# Side-chain requirements of a nanobody against a BolA family regulator

The target is a BolA family transcriptional regulator from Robiginitomaculaceae.

Target sequence: MGHIASLIKEKLEANFSPSHLEIIDQSHQHAHHAGAKAHAEQHGHAPGSGESHFHVIIVSEKFKGQGLLARHRAVMDVLADVMDGHVHALSLDAKAP

Starting nanobody, numbered sequentially along the chain: EVQLLESGGGEVQPGGSLRLSCAASGFSVSTHRMSWYRQAPGKQREWVSTIDPGGRLRYAESVKGRFTISRDNAKNTLYLQMSSLRAEDTAVYYCATLDPRLIGGILMAYKYWGQGTLVTVKP

Computed backbone of the complex, before any changes:
Amino acid sequence: MGHIASLIKEKLEANFSPSHLEIIDQSHQHAHHAGAKAHAEQHGHAPGSGESHFHVIIVSEKFKGQGLLARHRAVMDVLADVMDGHVHALSLDAKAP
Amino acid sequence: EVQLLESGGGEVQPGGSLRLSCAASGFSVSTHRMSWYRQAPGKQREWVSTIDPGGRLRYAESVKGRFTISRDNAKNTLYLQMSSLRAEDTAVYYCATLDPRLIGGILMAYKYWGQGTLVTVKP
């Protein structure tokens, strides 16, 4: 697990106490698409550089009563510092049990 | 369509001040996480400051106490007030937004950038 993935894990565990958490680095999936090239150029990173794109699956009681956008905002607030750095994109599957 | 246009860059003496502006269209600055980044020649783009949708302000350690991020919701514009400028603040400054999108049933946050505005602090 890379350094950025470990930071994401630590922050999400501390703030949501999830019953399930998966953090998937998808950076290589996007390396050769025109969109990935544009993203890398916008961020000053080479296409295919690691830990730039993540998919997160998180199950937490704390999401009960929240719609998808509210869950996304809650997660992004926790990960604000991570998103300020190298990570360009994060997709989220946030579920209540 | 998300669009960001920076302005207000220029040449300034050490210790001087500049105010950068970022005109946004296609979304409201009040509902989005809005950021400033900068990139000096030959260096990676680095984070400078963020204002969250709820109004929380955050700054990189290198600019705390010298830079102030703000927004004007009526003008849909993000600002960076820079003061006590130093030679190491010379860079192209970029406005950025984190824009949520529904792609294939998954909520996704992408960063979008403006074209940048050059700030040169004289040696």

All structures and binding effects described here are computed predictions, and none is an experimental finding.

## The base of CDR2 and the CDR3 strand

The T50→E candidate's predicted affinity falls far below that of the starting design, which serves as the first reference. In the binder's CDR2, T50 hydrogen-bonds to target D84. Glutamate yields no reliable model of the complex, but it would replace a small hydrogen-bond donor with a longer, negative side chain beside an aspartate, so repulsion is a likely cause.

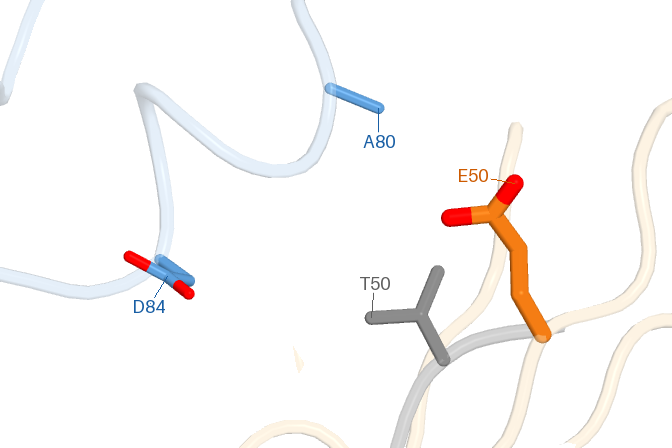
Binder edit T50→E near target A80 and D84, with the old side chain gray, the new one orange and target residues blue. The close-ups each come from a single predicted structure, whose polar contacts are dashed; some don't hold up in repeat predictions, and the text doesn't count them.

Binding after M108→I, in CDR3, is predicted to be about unchanged. Either side chain rests against target S91, suggesting that this contact does not specifically need methionine. The binder's framework loses some contacts with target Q42 and H43 at no evident cost, and the reference keeps M108.

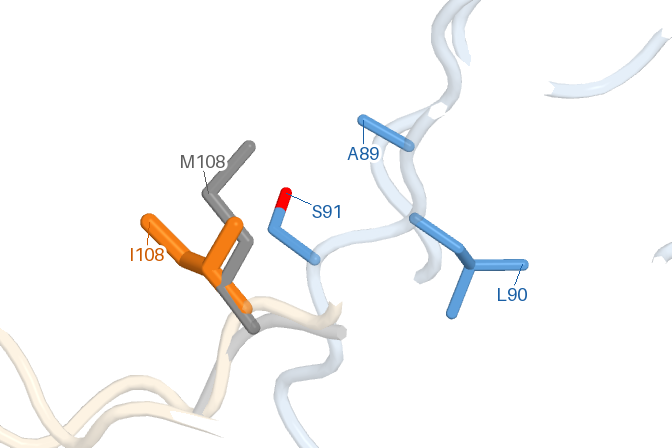
Binder edit M108→I beside target A89, L90 and S91.

Consider L107→N, which is expected to worsen binding. In CDR3, L107 lies against target L68, L69 and H72, while its backbone pairs with that of target L92. The candidate cannot be placed with confidence; a polar amide is presumably a poor match for this largely nonpolar patch.

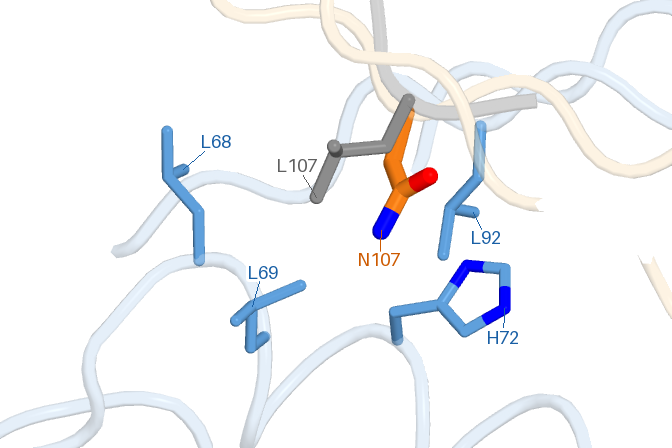
Binder edit L107→N with target L68, L69, H72 and L92.

The K111→T candidate, set against the reference, is modelled as a roughly equivalent binder. The CDR3 lysine hydrogen-bonds to the target backbone at M83, G85 and V87, and its own backbone pairs with target H88. Threonine keeps bonds to V87 and H88 while the binder shifts, moving framework Y37 from target D84 toward A80 and M83. This rearrangement may offset the lost bonds, but the edit is not retained.

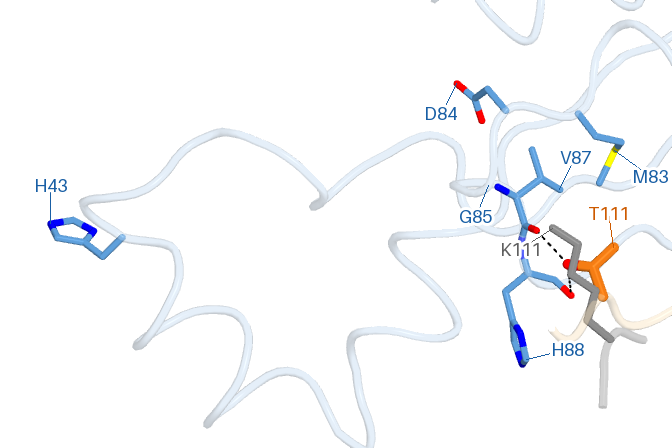
Binder edit K111→T among target H43, M83, D84, G85, V87 and H88.

For L98→H, the computed verdict is detrimental. Leucine at this CDR3 position makes a nonpolar contact with target M83, and the histidine candidate has no dependable pose. A rigid, polar ring probably fits the methionine less well than an aliphatic side chain does.

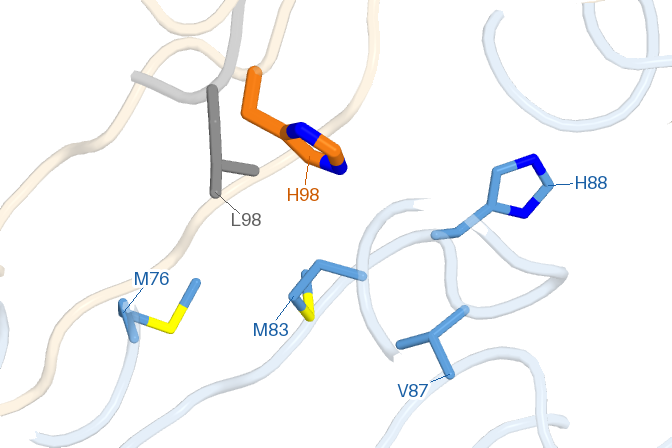
Binder edit L98→H with target M76, M83, V87 and H88.

## The target's charged helix and adjoining loop

If the binder acquires G54→R, the complex is predicted to be more stable. The CDR2 glycine has no lasting contact with the target, whereas arginine forms a salt bridge with target D77 and lies along target R73. These gains appear to outweigh the proximity of like charges at R73. Binder R58 also gains packing against target D81, and binder L107 against target M76, while some framework contacts with target Q42 and H43 lapse. This candidate becomes the reference.

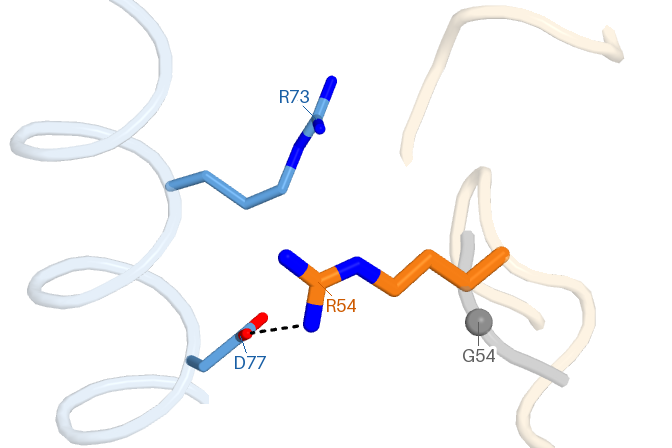
Binder edit G54→R beside target R73 and D77.

The K111→N candidate's predicted affinity decreases sharply. Lysine ties CDR3 to the target backbone at M83, G85, V87 and H88, and asparagine gives no trustworthy pose. Lost charge or length cannot be the whole explanation, because threonine, also short and neutral, is tolerated in the earlier reference. The contacts leave this difference unexplained.

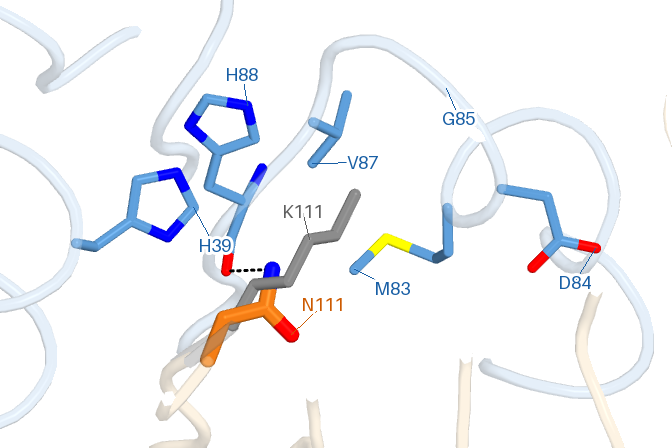
Binder edit K111→N among target H39, M83, D84, G85, V87 and H88.

Binding after R54→N is reduced in the model. Asparagine keeps neither the salt bridge to target D77 nor the packing against target R73. Polarity alone therefore seems insufficient here without the reach and charge of arginine.

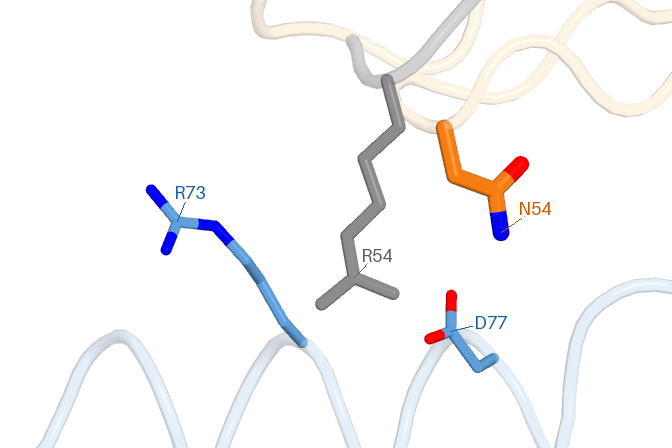
Binder edit R54→N beside target R73 and D77.

Consider next R54→D, which is expected to worsen binding greatly. Aspartate likewise loses the contacts with target R73 and D77, and binder R58 no longer packs against target D81. Because aspartate and asparagine are similar in size, the larger penalty plausibly comes from bringing negative charge toward D77.

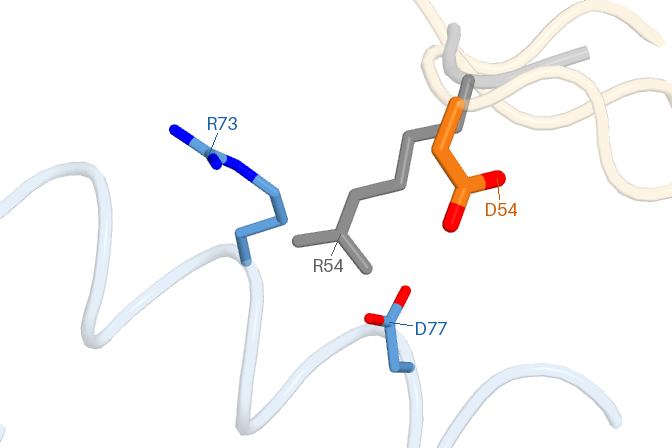
Binder edit R54→D beside target R73 and D77.

Compared with the reference, the R56→G candidate is a weaker predicted binder. In the reference, this CDR2 arginine also forms a salt bridge with target D77, while glycine makes no persistent contact. The acidic site apparently benefits from R56 even with R54 present, although glycine may also loosen the loop.

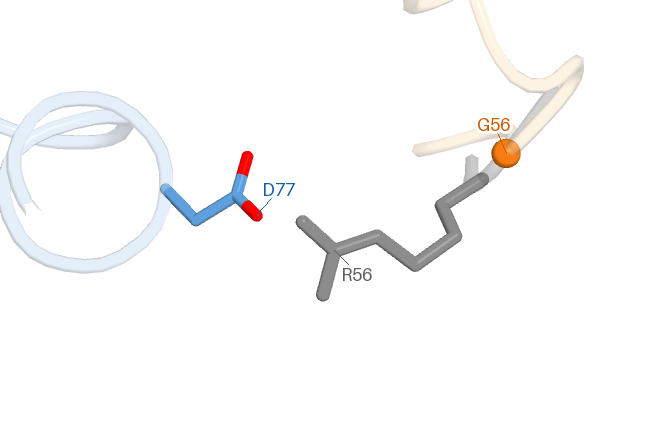
Binder edit R56→G near target D77.

The model judges R33→W detrimental. In the current reference, R33 of CDR1 lies against target A80 and forms a salt bridge with target D84. Tryptophan touches target M76 and A80 but cannot pair with the acid, and binder R58 loses its salt bridge to target D81. The added nonpolar contact seems not to repay these electrostatic losses.

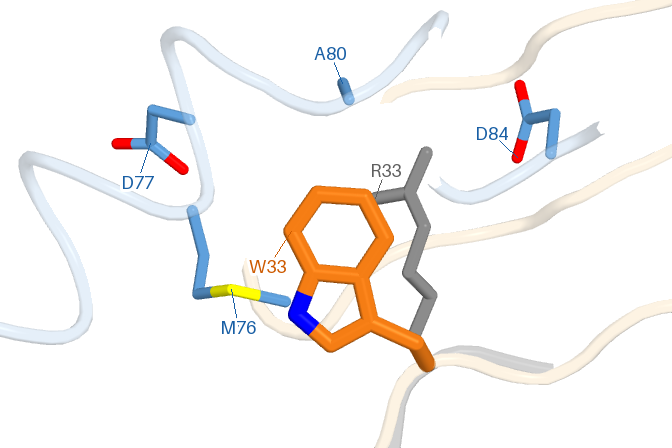
Binder edit R33→W with target M76, D77, A80 and D84.

## The CDR3 loop and the end of CDR1

With I106→S, the complex is expected to be less stable. The CDR3 isoleucine packs against target D93, to which serine instead donates a hydrogen bond. Binder L107 loses its contact with target M76, while framework bonds to target Q42 and H43 return. The bulk of isoleucine may help seat the loop in a way that a small polar side chain cannot.

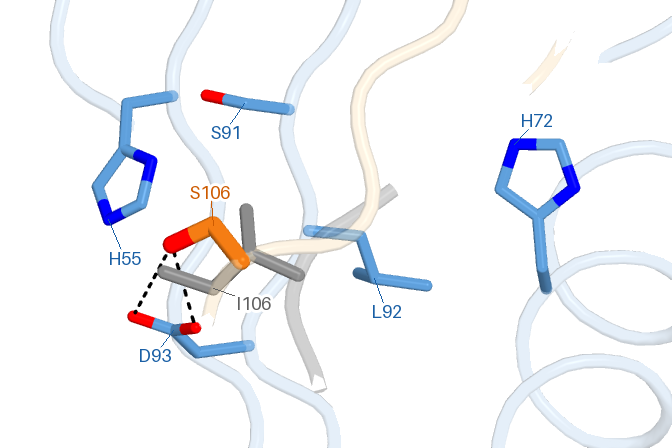
Binder edit I106→S with target H55, H72, S91, L92 and D93.

The S35→G candidate's computed affinity increases. Serine, at the end of CDR1, only grazes target D84, and glycine has no stable target contact, so the contacts do not explain the gain. Removing the side chain might give its neighbors room to settle. The edit joins G54→R in the reference.

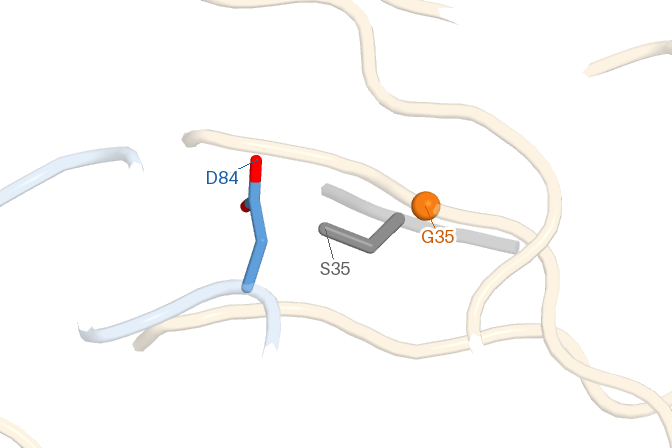
Binder edit S35→G near target D84.

Binding after P100→L is predicted to improve. The CDR3 proline makes no consistent contact, and leucine only brushes target M76. Elsewhere, however, binder L102 gains packing against target L69, the backbone of binder G105 bonds to target H72, and binder R33 gains a salt bridge with target D81. The benefit may thus be indirect, with the loop fitting better once freed from proline's constraint. This edit is also carried forward.

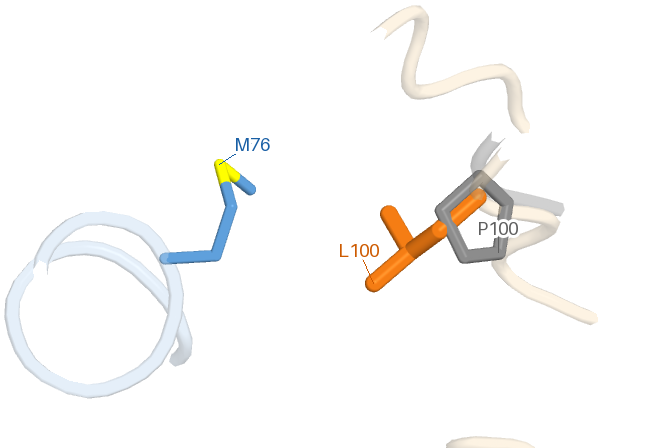
Binder edit P100→L near target M76.

Now take L107→I, which is expected to weaken binding severely. In this reference, leucine contacts target H72, M76 and L92 and pairs with the backbone of L92. With isoleucine the binder shifts: the side chain meets target V75, M76 and L90, and the backbone pairing moves to L90. The contacts of binder L102 with target L69 and binder G105 with target H72 disappear. Taken with the asparagine result, this suggests that the site needs leucine's shape as well as its nonpolar character.

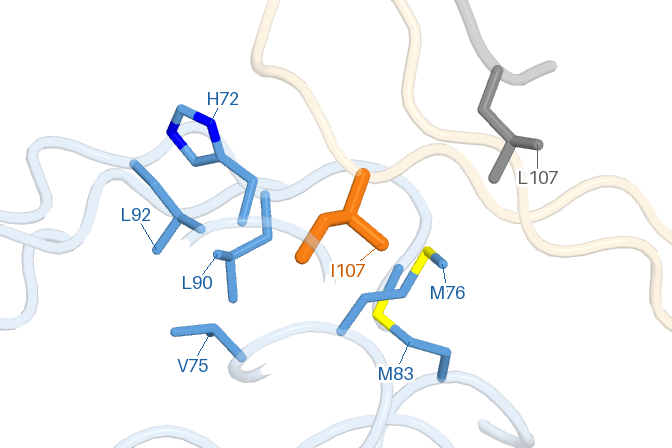
Binder edit L107→I, with the old binder laid onto the new pose, among target H72, V75, M76, M83, L90 and L92.

Set against the reference, the Y110→A candidate is predicted to bind about equally well. The CDR3 tyrosine rests on target A89, whereas alanine only skims target H88 and A89, and binder L102 loses contact with target L69. The aromatic ring appears to contribute little, though the reference keeps it.

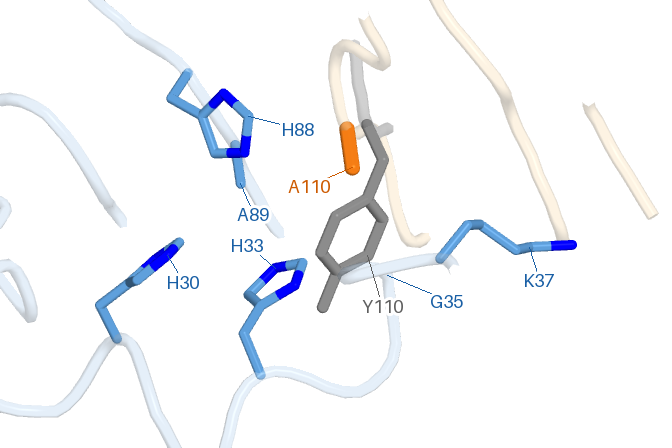
Binder edit Y110→A with target H30, H33, G35, K37, H88 and A89.

For L98→Y, the computed verdict is strongly detrimental. Tyrosine preserves the packing against target M83 and adds a hydrogen bond to its backbone, and binder R56 gains a salt bridge with target D77. Yet binder L102 loses target L69 and H72, and binder R33 loses its bridge to target D81. As with histidine, a polar ring seems to fit poorly here, and a new local bond does not make up for disturbances elsewhere.

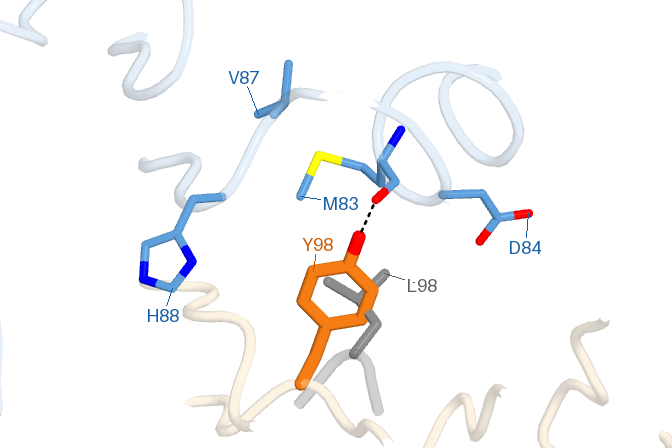
Binder edit L98→Y with target M83, D84, V87 and H88.

## The interface as a whole

The best design carries S35→G/G54→R/P100→L. It is predicted to bind far better than the starting nanobody, and its interface is modelled with confidence.

Final sequence: EVQLLESGGGEVQPGGSLRLSCAASGFSVSTHRMGWYRQAPGKQREWVSTIDPRGRLRYAESVKGRFTISRDNAKNTLYLQMSSLRAEDTAVYYCATLDLRLIGGILMAYKYWGQGTLVTVKP

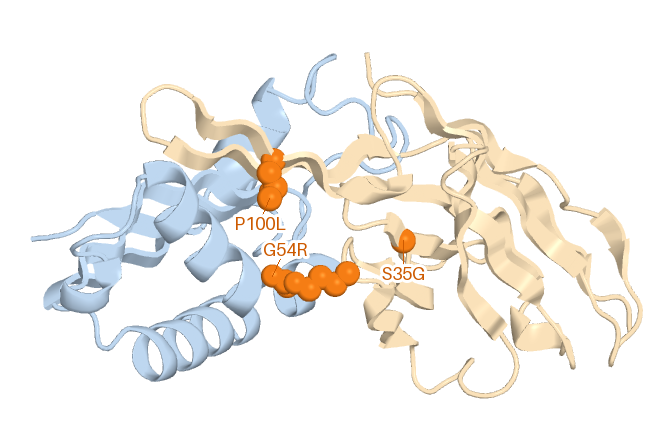
The whole final complex, with the target pale blue, the binder pale orange and the side chains that differ from the start as orange spheres.

The predictions favor a binder whose CDR3 pairs with the target backbone, through binder L107, A109 and K111 opposite target L92, L90 and H88. Aliphatic side chains support this pairing: leucine at binder position 107 against target H72 and M76, leucine at 98 against target M83, and isoleucine at 106. Leucine is preferred to proline at binder position 100, perhaps because it helps L102 settle on the target helix. Binder position 111 accepts lysine or, in the starting background, threonine, while 108 tolerates isoleucine and 110 alanine.

Opposite the acidic target residues D77, D81 and D84, the predictions favor arginine at binder positions 33, 54 and 56, with R58 supplying further salt bridges. The preference at 54 and 56 rests on the comparisons between candidates, since neither shows a steady contact in the final model. Near target D84, which binder Y37 and W47 also contact, small residues are preferred: threonine at binder position 50 and glycine at 35.

The binder changes to avoid, according to the predictions, are acids at 50 or 54, rings at 33 or 98, asparagine at 54, 107 or 111, glycine at 56, serine at 106, and even the seemingly conservative isoleucine at 107.